The target is the gluconate periplasmic binding protein with phosphoribosyltransferase domain (GNT I system) from Pseudomonas.

Target sequence: MSPLKTLSERMLRALNWRASGRCLLCDANADNPPLAICSGCEADLPWLGAHCLVCALPLTHHGLTCGECLKRRPSFARVEAPWRYEFPVASLINRFKHRADMPFGRLLADLLTQHVQHALDQGLPRPDGLIAVPLSRTRQRQRGFNQAQMLSQWLSRQLHIDTLKDVLIRTADAPAQQQLDARSRKRNLRHAFNLHPDASVNGLHLALVDDVLTTGATADTLARLLLRAGATRVDVYCLARTPKPGDST

Starting minibinder: MKKKYTEEEKAEYLSEFDEIIEIMKDIREQYAATGDPEDLENVKMAEKIIEAFKNLRKKFEEETQ

Co-folded model of the target and the binder:
């Protein structure tokens, strides 16, 4: 079955499940409308506790900036993530990403929207636009969709912040892959992305949207590119932040 | 099975159909923008899916009048 046909069947399933009023995690009656998760399961998610003020790396104390951000400040101003990348959120993200399990994707987006809206209400500056982190053409064809783009569309509708299209492109999408050696591309990761020739971001506050932030290297590269092109601020919205190796217990 | 929906429930369903259609249009645009003949089948498939969801939306709207 084609990835796009699979996606369409899963999107219809998401619509039907949302109407059922049942919790996606435990299948009990969801006492938490309009969310497809009961209050008990929602409370049990691995919510991000104390974390780095910049990159959202989990930390032991509130109000700190992590050692890596103190040593080398990323180009993005702030990461907003509701969760640590841990069970069950990690499993839900993988199902959305690899199996096109749209009910889980929609639930995660709804909860991310609430998290971002709360941050905005608490003084986080509101961006002028959202930009999904690009997916390579090869992976787009394999999955049928860019999960960051779908998250951005769900956020855009609920937060009333436009998703900007055709701003960032991944250089590896160029047909030159048969001429370029893969090691050269790996060594020049900071050249893996470009602005679209027709893009203008001058004077804009932007938020990058992605599913998981690991090291932050991709987000930092994209933020640097956007700032050099004239953006005034770049934030990152993602579902989950990985902890330091060995801290995920 | 015909279910009687409140006006609020009906509006939410129609909104979710519209959301799905917009997502599929965006996916179609992503494939179309490459200019690559390899993506033409995906453009055609996305167009078929968009039409299918438009028809489902229309049927839902008619059945809940």
């Amino acid at each position: 079955m084609s990835p796009l046909k699979t996606l369409s069947e899963r999107m219809l399933r998401a619509l039907n499940w949302r109407a059922s009023g049942r919790c996606l995690l435990c299948d009990a009656n969801a006492d938490n409308p309009p969310l497809a998760i009961c209050s008990g399961c929602e409370a049990d998610l691995p919510w991000l506790g104390a974390h780095c003020l910049v990159c959202a790396l989990p930390l032991t104390h509130h109000g700190l900036t992590c050692g890596e951000c103190l040593k080398r400040r990323p180009s993005f101003a702030r990461v907003e993530a509701p969760w640590r990348y841990e069970f069950p959120v990690a499993s839900l993200i993988n199902r959305f990403k690899h199996r096109a399990d749209m009910p889980f994707g929609r639930l995660l987006a709804d909860l991310l929207t609430q998290h971002v809206q709360h941050a905005l209400d608490q003084g986080l500056p509101r961006p002028d636009g959202l930009i999904a982190v690009p997916l390579s053409r090869t992976r787009q064809r394999q999955r049928g969709f860019n999960q960051a783009q779908m998250l951005s569309q769900w956020l855009s509708r609920q937060l009333h912040i436009d998703t900007l299209k055709d701003v960032l492109i991944r250089t590896a999408d160029a047909p030159a892959q048969q001429q370029l050696d893969a090691r050269s591309r790996k060594r020049n990761l900071r050249h893996a992305f470009n602005l679209h020739p027709d893009a203008s971001v001058n004077g804009l506050h932007l938020a990058l949207v992605d599913d998981v932030l690991t090291t932050g290297a991709t987000a930092d590269t994209l933020a640097r590119l956007l700032l050099r092109a004239g953006a005034t601020r770049v934030d990152v919205y993602c579902l989950a932040r990985t902890p330091k190796p060995g801290d995920s217990t | 099975m015909k279910k009687k929906y409140t006006e609020e429930e009906k509006a939410e369903y129609l909104s979710e159909f519209d959301e799905i259609i917009e997502i599929m249009k965006d996916i179609r645009e992503q494939y179309a923008a490459t200019g690559d003949p390899e993506d033409l089948e995906n453009v055609k498939m996305a167009e078929k899916i968009i039409e299918a969801f438009k028809n489902l939306r229309k049927k839902f709207e008619e059945e809940t009048q």

Every structure here is predicted, and every verdict on binding is computed from those structures rather than measured.

## Glutamate at 45

Problem: What does M45E, in the binder's second helix, do to the starting design?

Solution: It is predicted to strengthen binding greatly. Like the methionine, Glu45 lies against target Leu4, but it adds a hydrogen bond to target Ser2, which may explain the gain, although contacts also shift along the binder's first helix. This variant becomes the current lead.

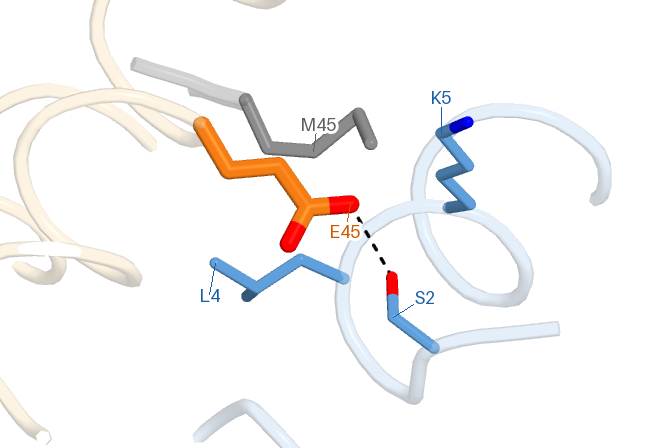
M45E, with the old side chain gray, the new one orange, and target Ser2, Leu4 and Lys5 blue. Dashes in these pictures mark polar contacts in a single prediction; the text counts only contacts that most of the models share.

## Phenylalanine at 45

Problem: How does a ring, E45F, fare at the same position?

Solution: Predicted affinity is far lower. The binder cannot be placed reliably, so the ring's contacts are unknown. Phenylalanine cannot supply glutamate's hydrogen bond to target Ser2, suggesting that this spot prefers a polar tip. Glu45 stays.

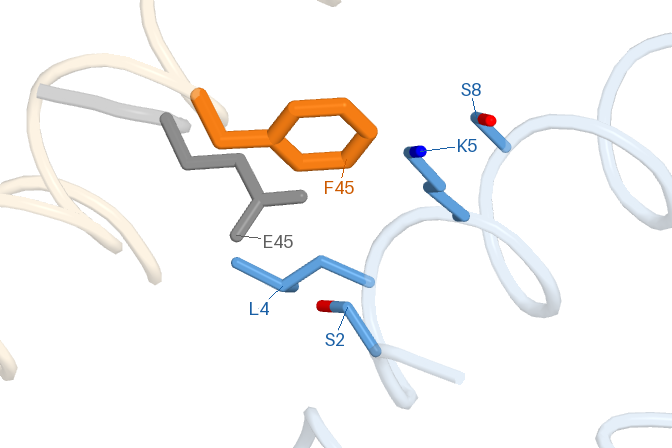
E45F beside target Ser2, Leu4, Lys5 and Ser8.

## Phenylalanine at 56

Problem: What follows from L56F, farther along the second helix?

Solution: The modelled interaction gets much weaker. Leu56 only grazes target Leu12, whereas Phe56 rests against it. The closer contact does not explain the loss, though the ring may be awkward to accommodate. Leucine is kept.

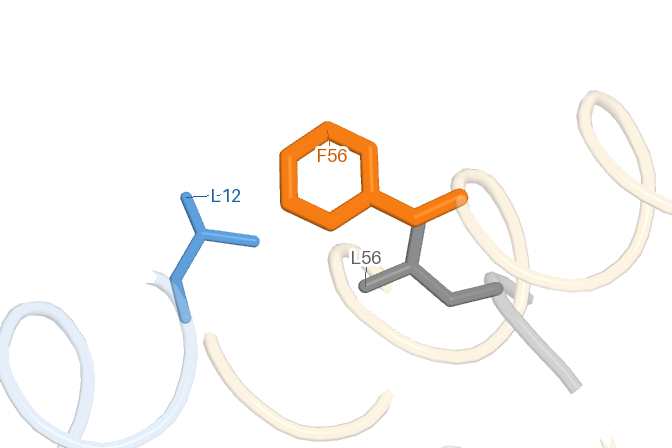
L56F with target Leu12.

## Leucine at 53

Problem: And the opposite exchange one turn earlier, F53L?

Solution: This variant comes out behind in the prediction and is set aside. Phe53 touches target Ser8 and Leu12, while leucine reaches only Leu12. Binder Ile49 also loses Ser8, though these losses need not be the cause.

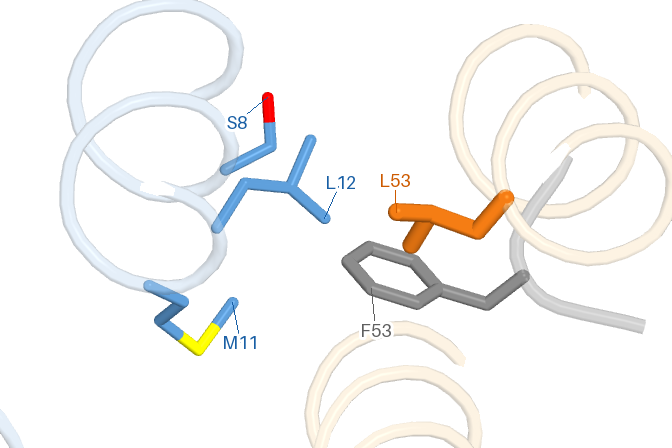
F53L near target Ser8, Met11 and Leu12.

## Phenylalanine at 12

Problem: In the first helix, E12F trades a charge for a ring. What happens?

Solution: The substitution is predicted to be advantageous. In the current lead, Glu12 leans on target Arg18 without a salt bridge. Phe12 spreads across target Arg18, Ala19 and Pro34, probably covering more nonpolar surface, and binder Glu16 gains salt bridges to target Arg18 and Arg106. E12F joins M45E in the current lead.

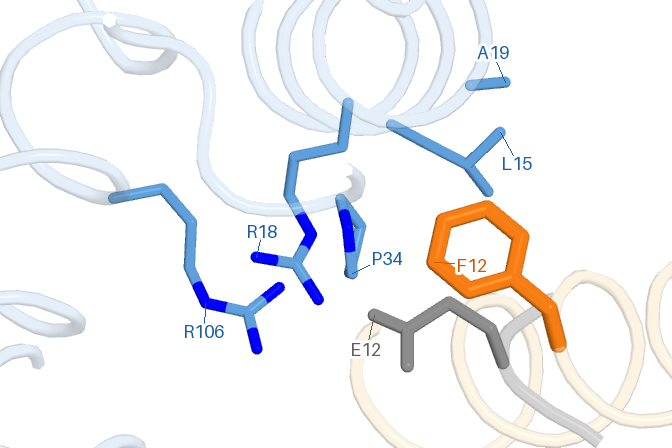
E12F among target Leu15, Arg18, Ala19, Pro34 and Arg106.

## Arginine at 42

Problem: Does N42R, a longer, charged side chain in the second helix, change anything?

Solution: Predicted affinity is about the same. Arg42 keeps asparagine's contact with target Leu4 and reaches target Pro3 and Arg141, hydrogen bonding to the latter's backbone. Binder Glu38, however, loses its salt bridge to that arginine, perhaps cancelling the gain. Asn42 remains.

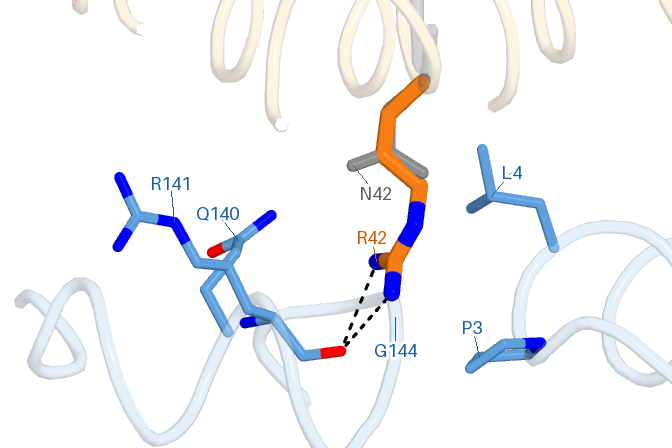
N42R with target Pro3, Leu4, Gln140, Arg141 and Gly144.

## Tryptophan at 18

Problem: What should we expect from D18W in the first helix?

Solution: It is predicted to be tolerated, without benefit. Asp18 scarcely reaches target Arg157, while tryptophan lies against it. That arginine already engages binder Ser15 and Glu19, so another partner may add little. The current lead stands.

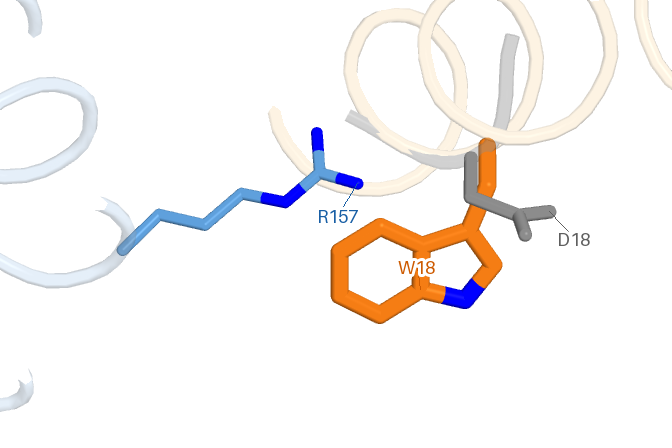
D18W next to target Arg157.

## Methionine at 49

Problem: I49M replaces a branched side chain with a flexible one in the second helix. Does shape matter here?

Solution: The modelled interaction holds steady. Both residues touch target Leu4 and Ser8, so they seem to do the same job. New contacts elsewhere, including a hydrogen bond from binder Asn42 to target Ser2, bring no net gain, and Ile49 is retained.

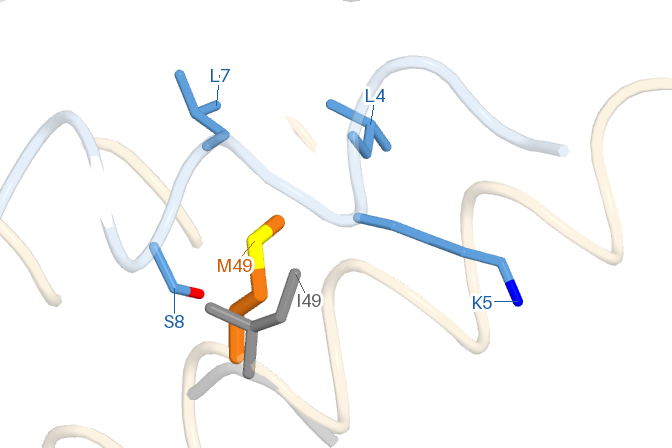
I49M alongside target Leu4, Lys5, Leu7 and Ser8.

## Methionine at 23

Problem: How does that exchange play out in the first helix, as I23M?

Solution: It comes out level in the prediction. Met23 preserves isoleucine's contacts with target Met11, Met150 and Trp154 and adds target Gln153. Either hydrophobic side chain apparently covers this patch adequately, and the substitution is not carried forward.

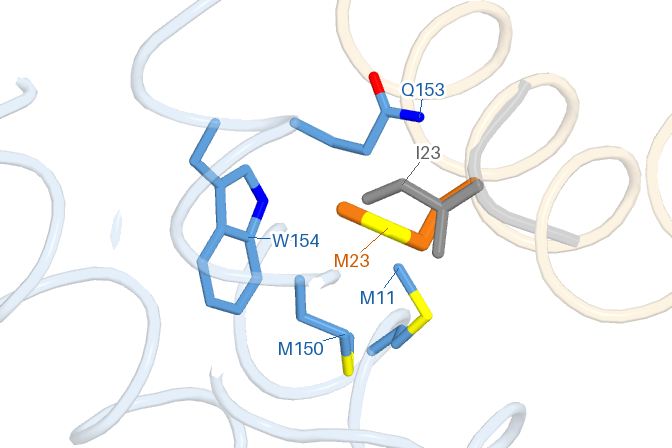
I23M amid target Met11, Met150, Gln153 and Trp154.

## Tryptophan at 22

Problem: Next door, E22W exchanges an acid for a bulky aromatic. Which way does it go?

Solution: It is predicted to weaken binding. Glu22 only brushes target Arg157, whereas Trp22 meets target Met150, Gln153, Trp154 and Arg157. The added contacts do not account for the result; removing a negative charge near the arginine might. Glu22 stays.

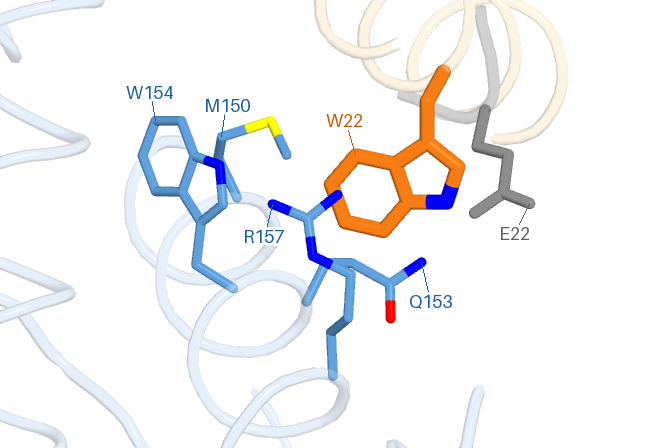
E22W with target Met150, Gln153, Trp154 and Arg157.

## Tyrosine at 20

Problem: What is the effect of I20Y, also in the first helix?

Solution: The variant falls far behind in the prediction. Ile20 sits against target Met11. Tyrosine keeps that contact, hydrogen bonds to the same residue's backbone and reaches target Leu15, but binder Phe12 loses target Pro34. The larger side chain may alter how the helix seats, and the current lead keeps isoleucine.

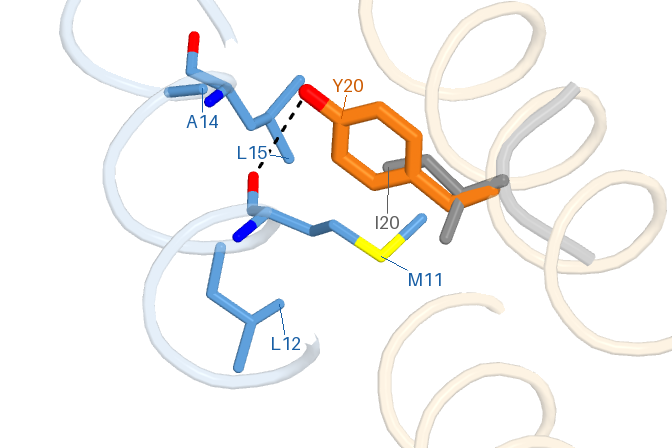
I20Y beside target Met11, Leu12, Ala14 and Leu15.

## Glutamine at 24

Problem: One turn on, M24Q keeps a similar length but adds polarity. What results?

Solution: It is predicted to be severely damaging and is dropped. Met24 nestles against target Met11, while the glutamine variant yields no dependable binding arrangement. A plausible reason is the cost of burying an amide against a nonpolar surface.

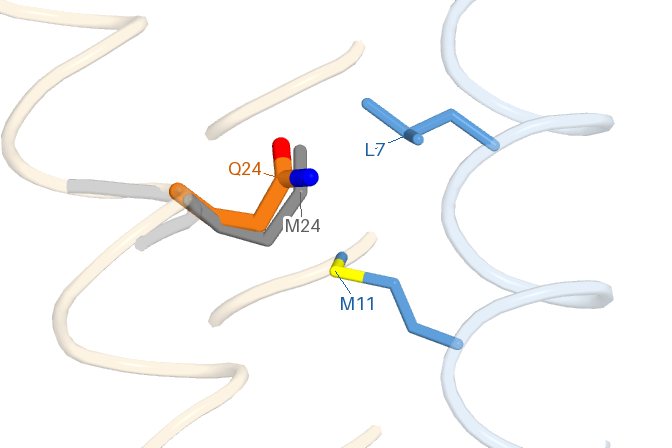
M24Q, laid onto the earlier design's pose, with target Leu7 and Met11.

## Glutamate at 27

Problem: How does the first helix respond to a new charge, I27E?

Solution: Predicted affinity is much lower. Ile27 only skims target Leu4, Leu7, Gly144 and Phe145, yet with glutamate the binder's placement becomes uncertain. These largely nonpolar surroundings probably cannot compensate a charge for losing its water. Ile27 is kept.

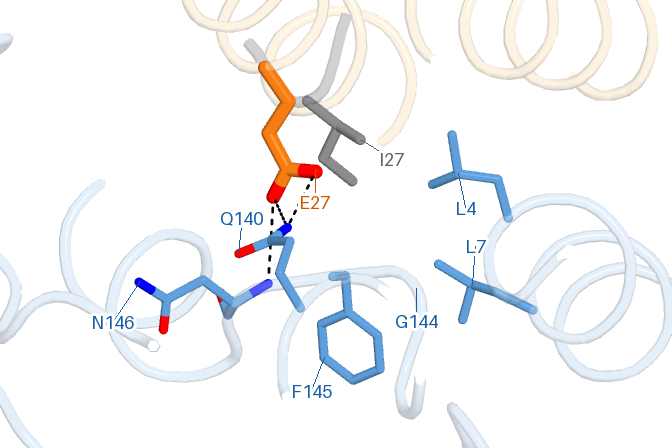
I27E among target Leu4, Leu7, Gln140, Gly144, Phe145 and Asn146.

## Tyrosine at 49

Problem: Back in the second helix, what does I49Y do?

Solution: Expected binding is essentially unchanged. Tyr49 touches target Leu4 and Ser8, as isoleucine does, and adds target Lys5. Together with I49M, this suggests a position that accepts sizeable side chains of varied shape. Isoleucine stays in the current lead.

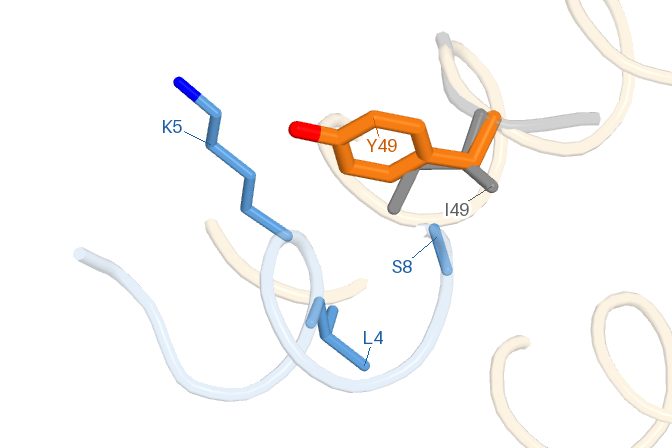
I49Y near target Leu4, Lys5 and Ser8.

## Leucine at 53, with Phe12

Problem: How does F53L fare in the second helix of the current lead?

Solution: The modelled interaction gets stronger, and the substitution is kept. As before, Leu53 holds target Leu12 while it and binder Ile49 lose target Ser8. This time, binder Phe17 and Ile20 also close in on Leu12, possibly making a snugger hydrophobic cluster. The two backgrounds differ only by E12F, so the effect appears to depend on that substitution, though the contacts do not show how.

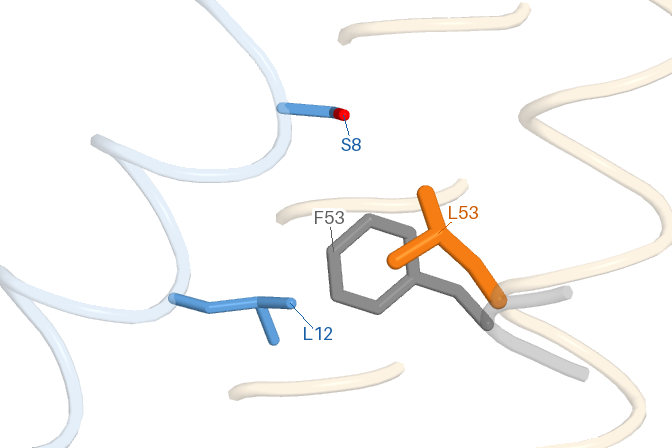
F53L with target Ser8 and Leu12.

## What the target wants

The best design carries M45E, E12F and F53L, and its predicted affinity is far higher than that of the start.

Its sequence: MKKKYTEEEKAFYLSEFDEIIEIMKDIREQYAATGDPEDLENVKEAEKIIEALKNLRKKFEEETQ

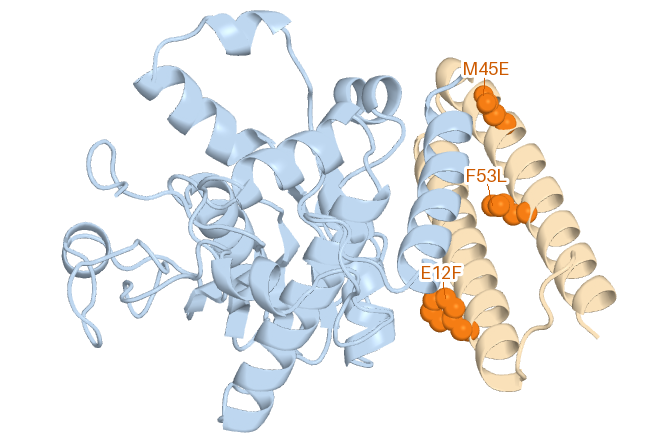
The whole complex, with the target pale blue, the binder pale orange, and the E12F, M45E and F53L side chains as orange spheres.

The predictions favor a nonpolar, mostly aliphatic centre: binder Ile20 and Met24 on target Met11, isoleucine or methionine at binder position 23 on target Met150 and Trp154, and Ile27 retained in the binder. Binder Leu53 and Leu56 cover target Leu12, with leucine preferred at 53 only alongside binder Phe12. Binder position 49 is permissive.

Around this centre, they favor phenylalanine at binder position 12 against target Arg18, Ala19 and Pro34, and glutamate at 45 to hydrogen bond with target Ser2. The best model also pairs binder acids with target bases, although no variant tests these directly: Glu16 and Glu19 with Arg18, Arg106 and Arg157; Asp26 and Glu29 with Lys165; and Asp36, Glu38 and Asp39 with Arg141.

In the binder, the predictions disfavor the polar replacements tried at 24 and 27 and the aromatic rings tried at 20, 22, 45 and 56. Extra contacts alone are a poor guide to predicted affinity.